The starting design was a 70-residue minibinder against phage P2 GpU from Planctomycetia.

Target sequence: MVTYDGNNIFGAAVQLQHVTHPSAQQLNAFFGVSGSQALYGGGRGRMFLIRGILLGRTVADLNAAEASIRGFADGQARVLVDPQGRAWPNVIFRGEYIPDGRGPLATAGGWAQPYRAVFHGLT

Starting binder sequence: SSYDGFALFEKQDDGTYLVKLYYVDGDKLSEEVFSNFPFDKEFQEYIDKNQDRHQKEFEKFIEDFLKANQ

A model of the two together, with the target as the first chain:
Amino acid sequence: MVTYDGNNIFGAAVQLQHVTHPSAQQLNAFFGVSGSQALYGGGRGRMFLIRGILLGRTVADLNAAEASIRGFADGQARVLVDPQGRAWPNVIFRGEYIPDGRGPLATAGGWAQPYRAVFHGLT
Amino acid sequence: SSYDGFALFEKQDDGTYLVKLYYVDGDKLSEEVFSNFPFDKEFQEYIDKNQDRHQKEFEKFIEDFLKANQ
């Protein structure tokens, strides 16, 4: 189970990959040209590229799940645990959360929001 | 807000799930498929109990899309 600071915030169907020293082409493929942020940040650390699906029975529940991720963009470095259970210390979230599509998708008994996000390892 | 797609959770014969995301863009429907994704046990049980309703809701989504683009 992927966690950030011990919190299960990433929803269902979580995929995580990590890249050191990503090329501009890799960043553009993940974010698109207009969506690329200054991931250069002087960092020689690792980027954690996350895809997942947030789920909620109501739109309000879905918005709360989204806010739980966005709320970690506070400058504090925390531990990210990957799908294999490895702990990565000193990981920061800079608010790089990108919902896919124009809004949430209907699903059985609720709503789904596919998304992409980036977390940064500072070491 | 505008909701223009559907997330289909399709159980396979081996007990794992395909996650199929459908996006409506005007008269086009795109599909993105993910396999072998873990769901927590509570959500898996919910989907298992609601498979017939889930399939019927997906079929209605497809019908509505086709009718809108006749």
């Amino acid at each position: 189970m992927v966690t950030y600071d011990g919190n299960n915030i990433f929803g269902a169907a979580v995929q995580l990959q990590h890249v050191t020293h990503p090329s501009a082409q890799q960043l553009n493929a993940f974010f698109g040209v207009s969506g690329s942020q200054a991931l250069y940040g002087g960092g020689r650390g690792r980027m954690f590229l996350i895809r997942g699906i947030l789920l909620g029975r109501t739109v309000a529940d879905l918005n709360a799940a989204e806010a739980s991720i966005r709320g970690f963009a506070d400058g504090q470095a925390r531990v990210l645990v990957d799908p294999q259970g490895r702990a990565w210390p000193n990981v920061i979230f800079r608010g790089e959360y990108i919902p896919d599509g124009r809004g949430p998708l209907a699903t059985a008994g609720g709503w789904a929001q596919p998304y992409r996000a980036v977390f940064h390892g500072l070491t | 807000s505008s909701y223009d797609g559907f997330a289909l959770f399709e159980k396979q014969d081996d007990g794992t799930y395909l996650v199929k995301l459908y996006y409506v863009d005007g008269d086009k429907l795109s599909e993105e498929v993910f396999s072998n994704f873990p769901f927590d046990k509570e959500f898996q049980e919910y989907i298992d109990k609601n498979q017939d309703r889930h399939q019927k809701e997906f079929e209605k989504f497809i019908e509505d899309f086709l009718k809108a683009n006749q």

The binder's first strand paired with a target loop, Gly5 and Ala7 forming backbone hydrogen bonds with target Ala106. Binder Leu21 rested on target Ile53, Leu105 and Pro114, while binder Phe37, Phe39 and Phe43 met target Ala13, Ala12 and Leu55, respectively. Binder Glu32 formed a salt bridge with target Arg51. All structures and outcomes here were computed and await experimental testing.

## Variant 1

In p.Tyr3Pro + p.Asp52Glu + p.Arg53Glu, loop residue Tyr3 and helix residue Asp52 had lacked stable target contacts, and Arg53 had grazed target Gly109. The variant ranked higher than the start and was carried forward. Pro3 settled against target Ala106, while neither glutamate engaged the target. Proline may have stiffened the approach to the first strand, although its effect was not isolated.

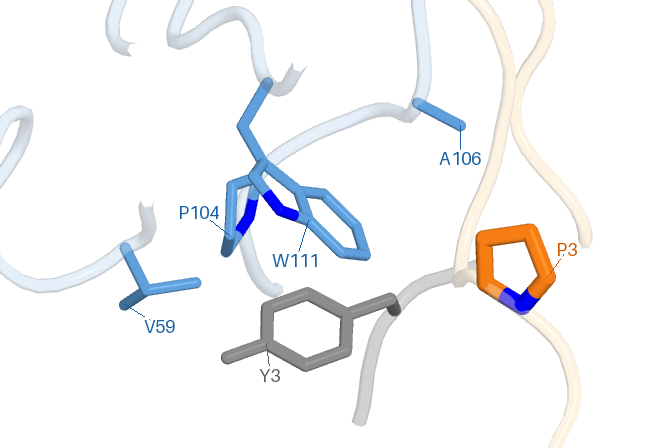
The p.Tyr3Pro site, with the old side chain gray, the new one orange, and target residues including Ala106 and Trp111 blue. Here and below, any dashes link polar atoms that lie close in one sampled model; the description keeps to bonds found in a majority of the models.

## Variant 2

Before p.Gly5Arg + p.Phe34Leu + p.Phe37Met, Gly5 had hydrogen-bonded to target Ala106, third-strand Phe34 had touched target Arg51, and loop residue Phe37 had covered target Ala13 to Gln15. Predicted affinity was far lower than for the best design so far. No reliable binding arrangement emerged. Arginine might have crowded the paired backbones, but any of the mutations could have contributed.

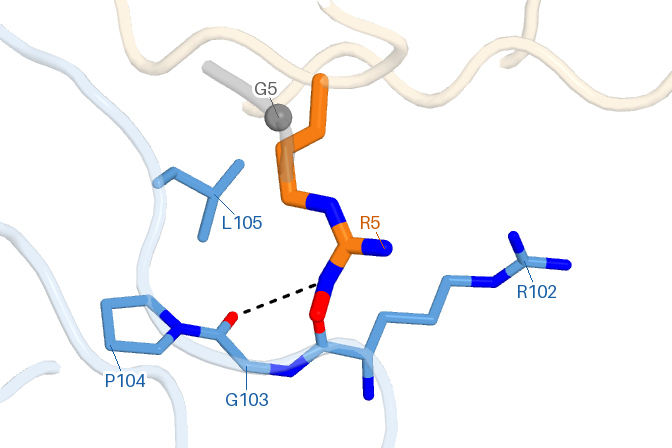
Mutation p.Gly5Arg beside target Arg102 to Leu105.

## Variant 3

The combination p.Pro3Lys + p.Phe43Thr + p.Glu59Asp replaced a proline against target Ala106, a helix phenylalanine against target Ala12 and Leu55, and a helix glutamate without steady contacts. It ranked far worse. Lys3 and Asp59 found no partner, Thr43 only brushed target Leu55, and binder Gly5 lost its backbone bond. Reduced nonpolar packing at positions 3 and 43 was a plausible cause.

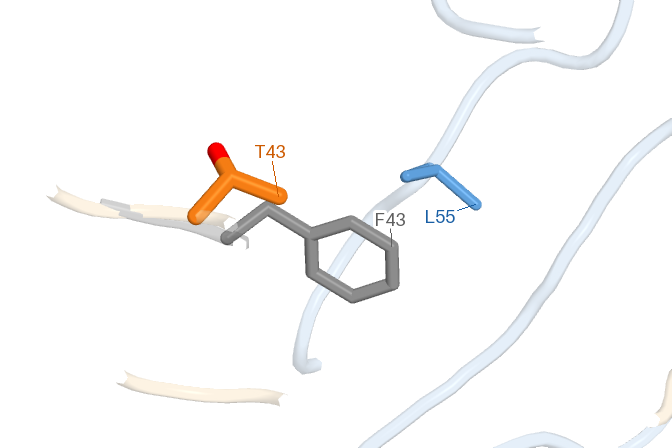
Mutation p.Phe43Thr near target Leu55, with the old binder laid onto the new pose.

## Variant 4

In p.Ala7Asn + p.Glu32Trp + p.Tyr46Leu, Ala7 had engaged target Leu105 to Thr107, third-strand Glu32 had formed salt bridges with target Arg51 and Arg116, and helix residue Tyr46 had met target Ala108 and Gly109. This variant came out far behind in the prediction and could not be placed with confidence. Losing the acidic partner of the arginines, or putting a polar amide beside a leucine, may have been costly.

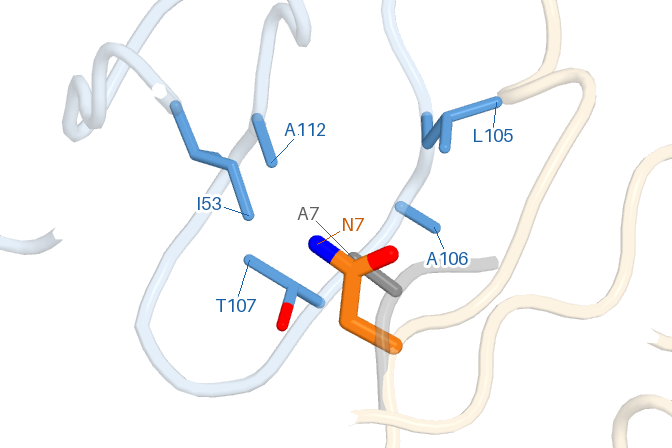
Mutation p.Ala7Asn near target Leu105 to Thr107, with the variant laid onto the earlier design's pose.

## Variant 5

The pair p.Leu21Met + p.Phe43Thr altered second-strand packing against target Leu105 and Pro114 and helix packing against target Ala12 and Leu55. It ranked much lower, and its position on the target was uncertain. The recurrence of Thr43 suggested that a small polar side chain was a poor substitute for the ring, without excluding an effect of Met21.

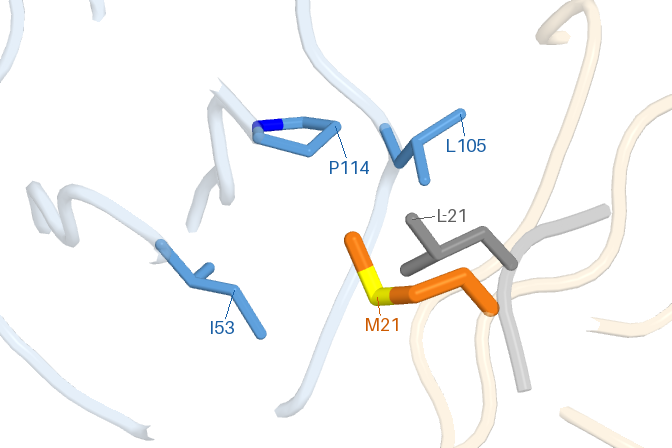
Mutation p.Leu21Met among target Ile53, Leu105 and Pro114.

## Variant 6

With p.Phe37Met + p.Phe39Leu, a binder loop lost rings that had lain against target Ala13 and, for Phe37, also Val14 and Gln15. Predicted affinity was far higher, and this replaced variant 1 as the best design so far.

Met37 kept the old contacts and also reached target Arg51 and Ile53, whereas Leu39 only skimmed target Ala12 and Ala13. Binder Pro38 gained a backbone hydrogen bond with target Val14. Flexible methionine and reduced bulk probably let the loop lie closer to the target strand, though the two mutations were not separated. Met37 alone thus seemed unlikely to explain variant 2.

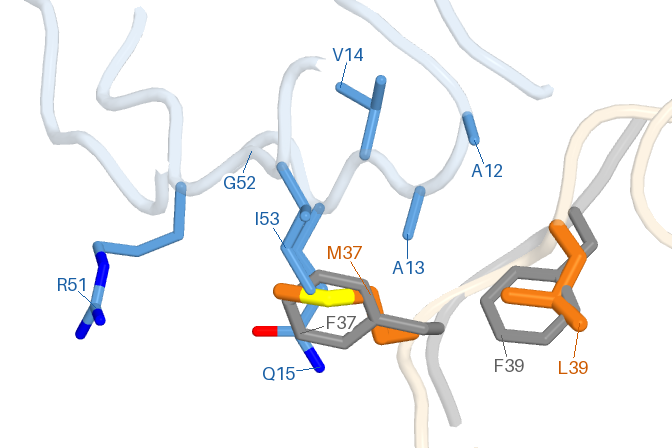
Mutations p.Phe37Met + p.Phe39Leu beside target Ala12 to Gln15, Arg51 and Ile53.

## Variant 7

The set p.Ala7Trp + p.Leu21Trp + p.Tyr23Leu changed the binder's sheet. Ala7 had bonded to target Ala106 and Thr107, Leu21 and Tyr23 had shared target Leu105 and Pro114, and Tyr23 had also touched target Asp100 and Gly101. The variant ranked far worse, yielding no dependable complex. The tryptophans may have overfilled a closely packed region.

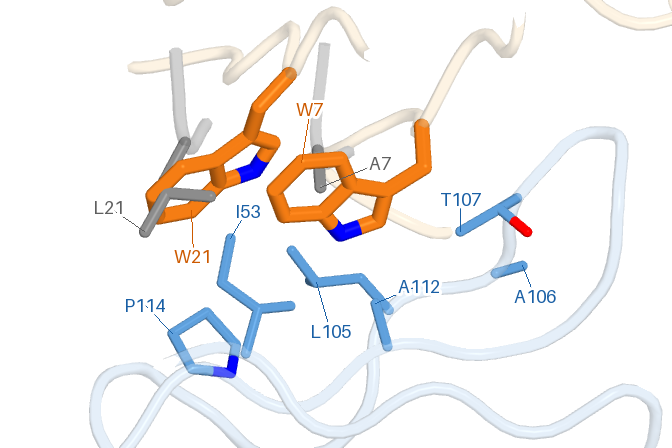
Mutations p.Ala7Trp + p.Leu21Trp near target Ile53, Leu105 and Pro114.

## Variant 8

Before p.Asp25Glu + p.Phe43Thr, second-strand Asp25 had formed a salt bridge with target Arg102, and Phe43 had covered target Ala12 and Leu55. The prediction put this variant far behind. Glu25 kept the charge but lost the bridge, and Thr43 retained only target Ala12. Weakened packing on target Leu55 was again a likely contributor.

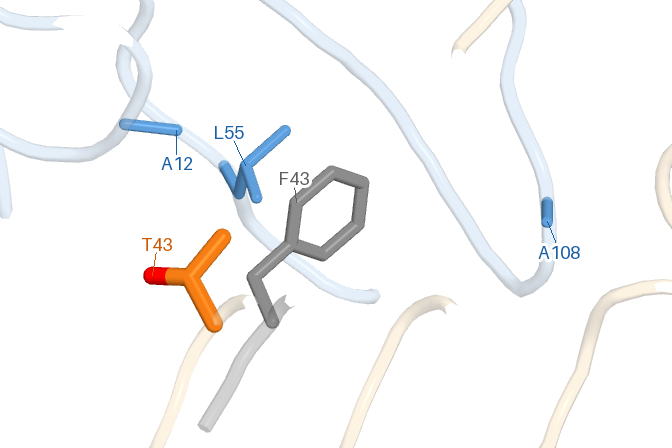
Mutation p.Phe43Thr with target Ala12, Leu55 and Ala108.

## Variant 9

In p.Gly5Arg + p.Leu21Pro + p.Leu39Phe, Gly5 had paired with target Ala106, Leu21 had rested on target Leu105 and Pro114, and Leu39 had grazed target Ala12 and Ala13. The result ranked far lower, with no trustworthy placement. Proline lacks a backbone amide hydrogen and could have disrupted the second strand, while Arg5 was again suspect.

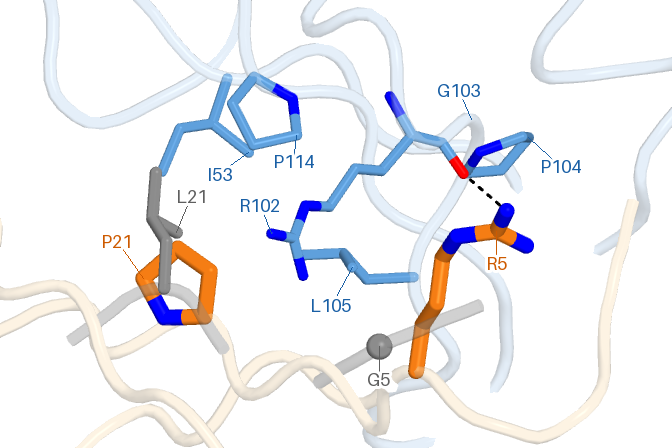
Mutations p.Gly5Arg + p.Leu21Pro near target Arg102 to Leu105 and Pro114.

## Variant 10

The mutations p.Asp25Trp + p.Pro38Trp + p.Asp40Phe replaced the salt-bridge partner of target Arg102 and loop residues backbone-bonded to target Val14 and Ala12, respectively. Modelled affinity was much lower. Trp25 lay against target Arg102, and Phe40 added contacts with target Met1 and Asn8. However, Trp38 lost the backbone bond, and binder Met37 withdrew from target Arg51 and Ile53. New aromatic packing apparently could not offset the lost salt bridge and loop fit.

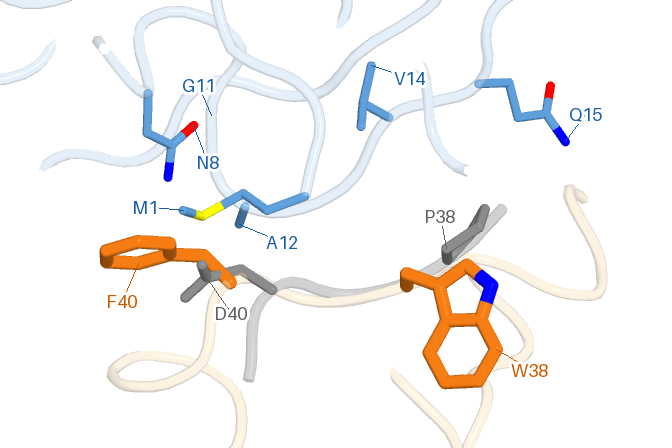
Mutations p.Pro38Trp + p.Asp40Phe with target Met1, Asn8, Ala12 and Val14.

## Variant 11

Before p.Asp4Thr + p.Phe6Leu + p.Leu39Arg, loop residue Asp4 had touched target Gly103, first-strand Phe6 had covered target Ala106 and Thr107, and Leu39 had brushed target Ala12 and Ala13. This variant ranked much worse, and the binder shifted. Thr4 made no lasting contact, Leu6 kept only target Ala106, and Arg39 skimmed target Met1 and Pro83. A looser hold on the target loop may have allowed the movement.

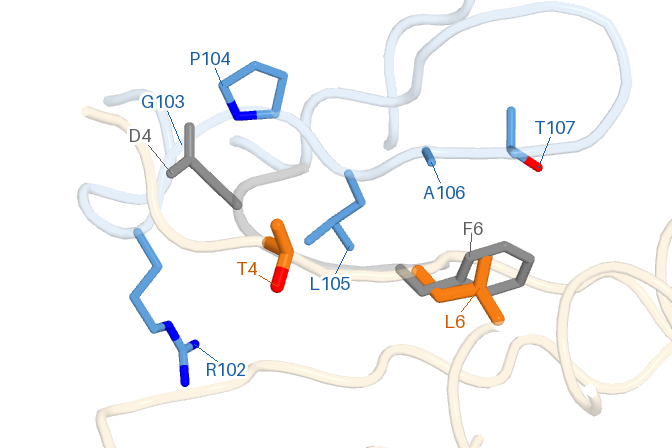
Mutations p.Asp4Thr + p.Phe6Leu along target Arg102 to Thr107.

## Variant 12

The pair p.Val24Glu + p.Ile47Leu changed a second-strand residue lightly touching target Arg102 and a helix residue lightly touching target Ala108. Predicted affinity was essentially unchanged, and variant 6 was retained. Glu24 found no steady partner, Leu47 still grazed target Ala108, and binder Tyr23 lost contact with target Pro114. Both mutated positions seemed peripheral.

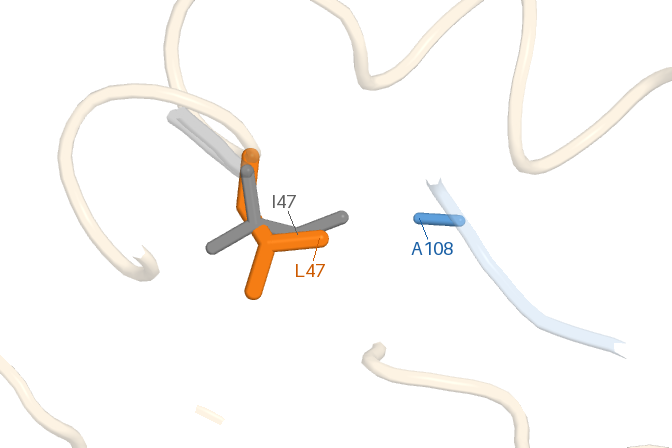
Mutation p.Ile47Leu beside target Ala108.

## Variant 13

In p.Gly5Ile + p.Glu32Ser + p.Leu39Ile, the original residues had supplied a backbone bond to target Ala106, a salt bridge to target Arg51 and slight contact with target Ala12 and Ala13. The variant came out far behind in the prediction, its binding mode unresolved. Bulk at position 5 or lost charge at position 32 would each have fitted earlier results.

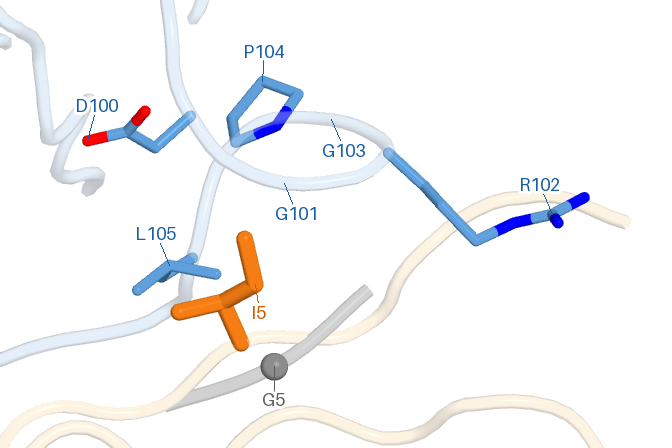
Mutation p.Gly5Ile near target Asp100 to Leu105, with the variant laid onto the earlier design's pose.

## Variant 14

Before p.Phe6Val + p.Asn36His + p.Ile47Val, Phe6 had lain over target Ala106 and Thr107, the loop backbone at Asn36 had bonded to target Gln15, and Ile47 had brushed target Ala108. The combination ranked far lower and gave no credible arrangement. Valine may have been too small to replace the ring at position 6, though the cause remained open.

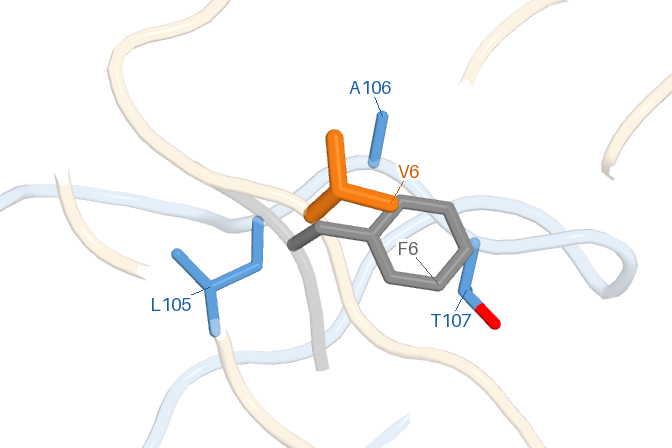
Mutation p.Phe6Val beside target Leu105, Ala106 and Thr107.

## Variant 15

The set p.Phe34Tyr + p.Pro38Lys + p.Leu39Phe changed residues that had leaned on target Arg51, bonded to target Val14, and grazed target Ala12 and Ala13, respectively. Computed affinity was far lower. Phe39 met target Ala13, but Tyr34 scarcely reached target Arg51 and Lys38 lost the backbone bond. As in variant 10, removing proline may have relaxed a loop shape suited to pairing.

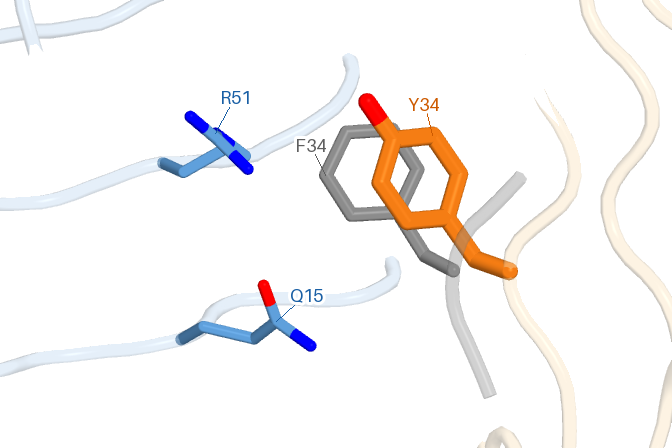
Mutation p.Phe34Tyr with target Gln15 and Arg51.

## Variant 16

In p.Pro3Ile + p.Phe6Trp, Pro3 had touched target Ala106 and Trp111, and Phe6 target Ala106 and Thr107. The variant ranked far worse. Trp6 preserved its contacts, but Ile3 lost target Trp111, binder Asp4 left target Gly103, and binder Met37 left target Arg51 and Ile53. The local changes hardly explained so large a decline, which may have reflected altered seating overall.

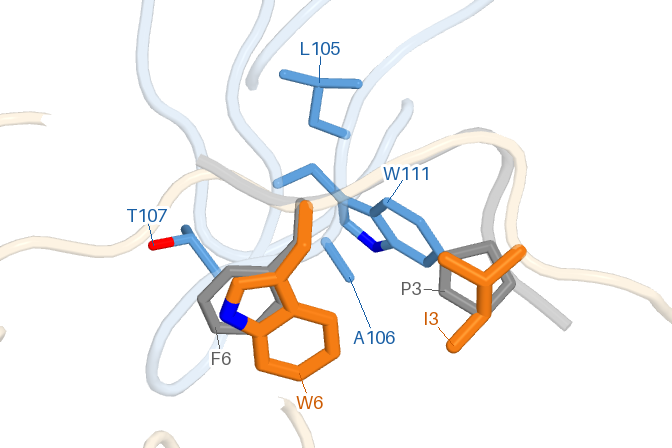
Mutations p.Pro3Ile + p.Phe6Trp near target Ala106, Thr107 and Trp111.

## The resulting design

Variant 6 was the overall best. It carried p.Tyr3Pro + p.Phe37Met + p.Phe39Leu + p.Asp52Glu + p.Arg53Glu, ranked far higher than the start and had a confidently predicted interface.

Final binder sequence: SSPDGFALFEKQDDGTYLVKLYYVDGDKLSEEVFSNMPLDKEFQEYIDKNQEEHQKEFEKFIEDFLKANQ

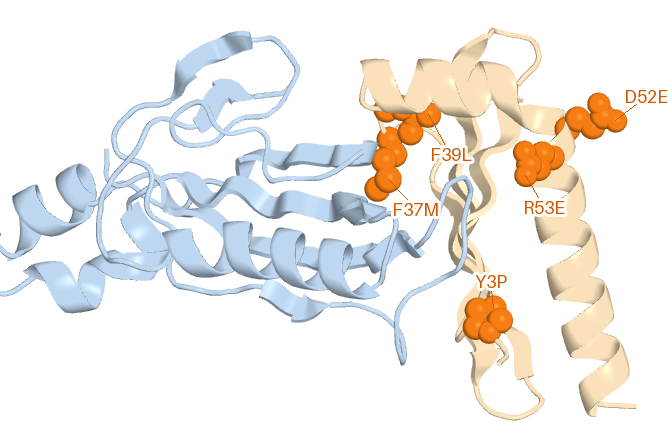
The whole final complex, with the target pale blue, the binder pale orange and side chains that differ from the start as orange spheres.

The predictions favored backbone pairing in two regions: binder Gly5 and Ala7 with target Ala106, and binder Pro38 and Asp40 with target Val14 and Ala12. The preferred binder had small residues at positions 5 and 7, proline at 3 and 38, and flexible methionine at 37 together with leucine at 39. Binder Phe6, Leu21, Tyr23, Phe34 and Phe43 supplied nonpolar or aromatic packing, while acidic Asp25 and Glu32 complemented target Arg102 and Arg51.

The predictions disfavored variants with added bulk at binder positions 5 and 7, replacements for Phe6, Leu21 or either proline, threonine at 43, or broken salt bridges. Because every variant combined mutations, these preferences remained inferences, best supported where they recurred with different accompanying changes.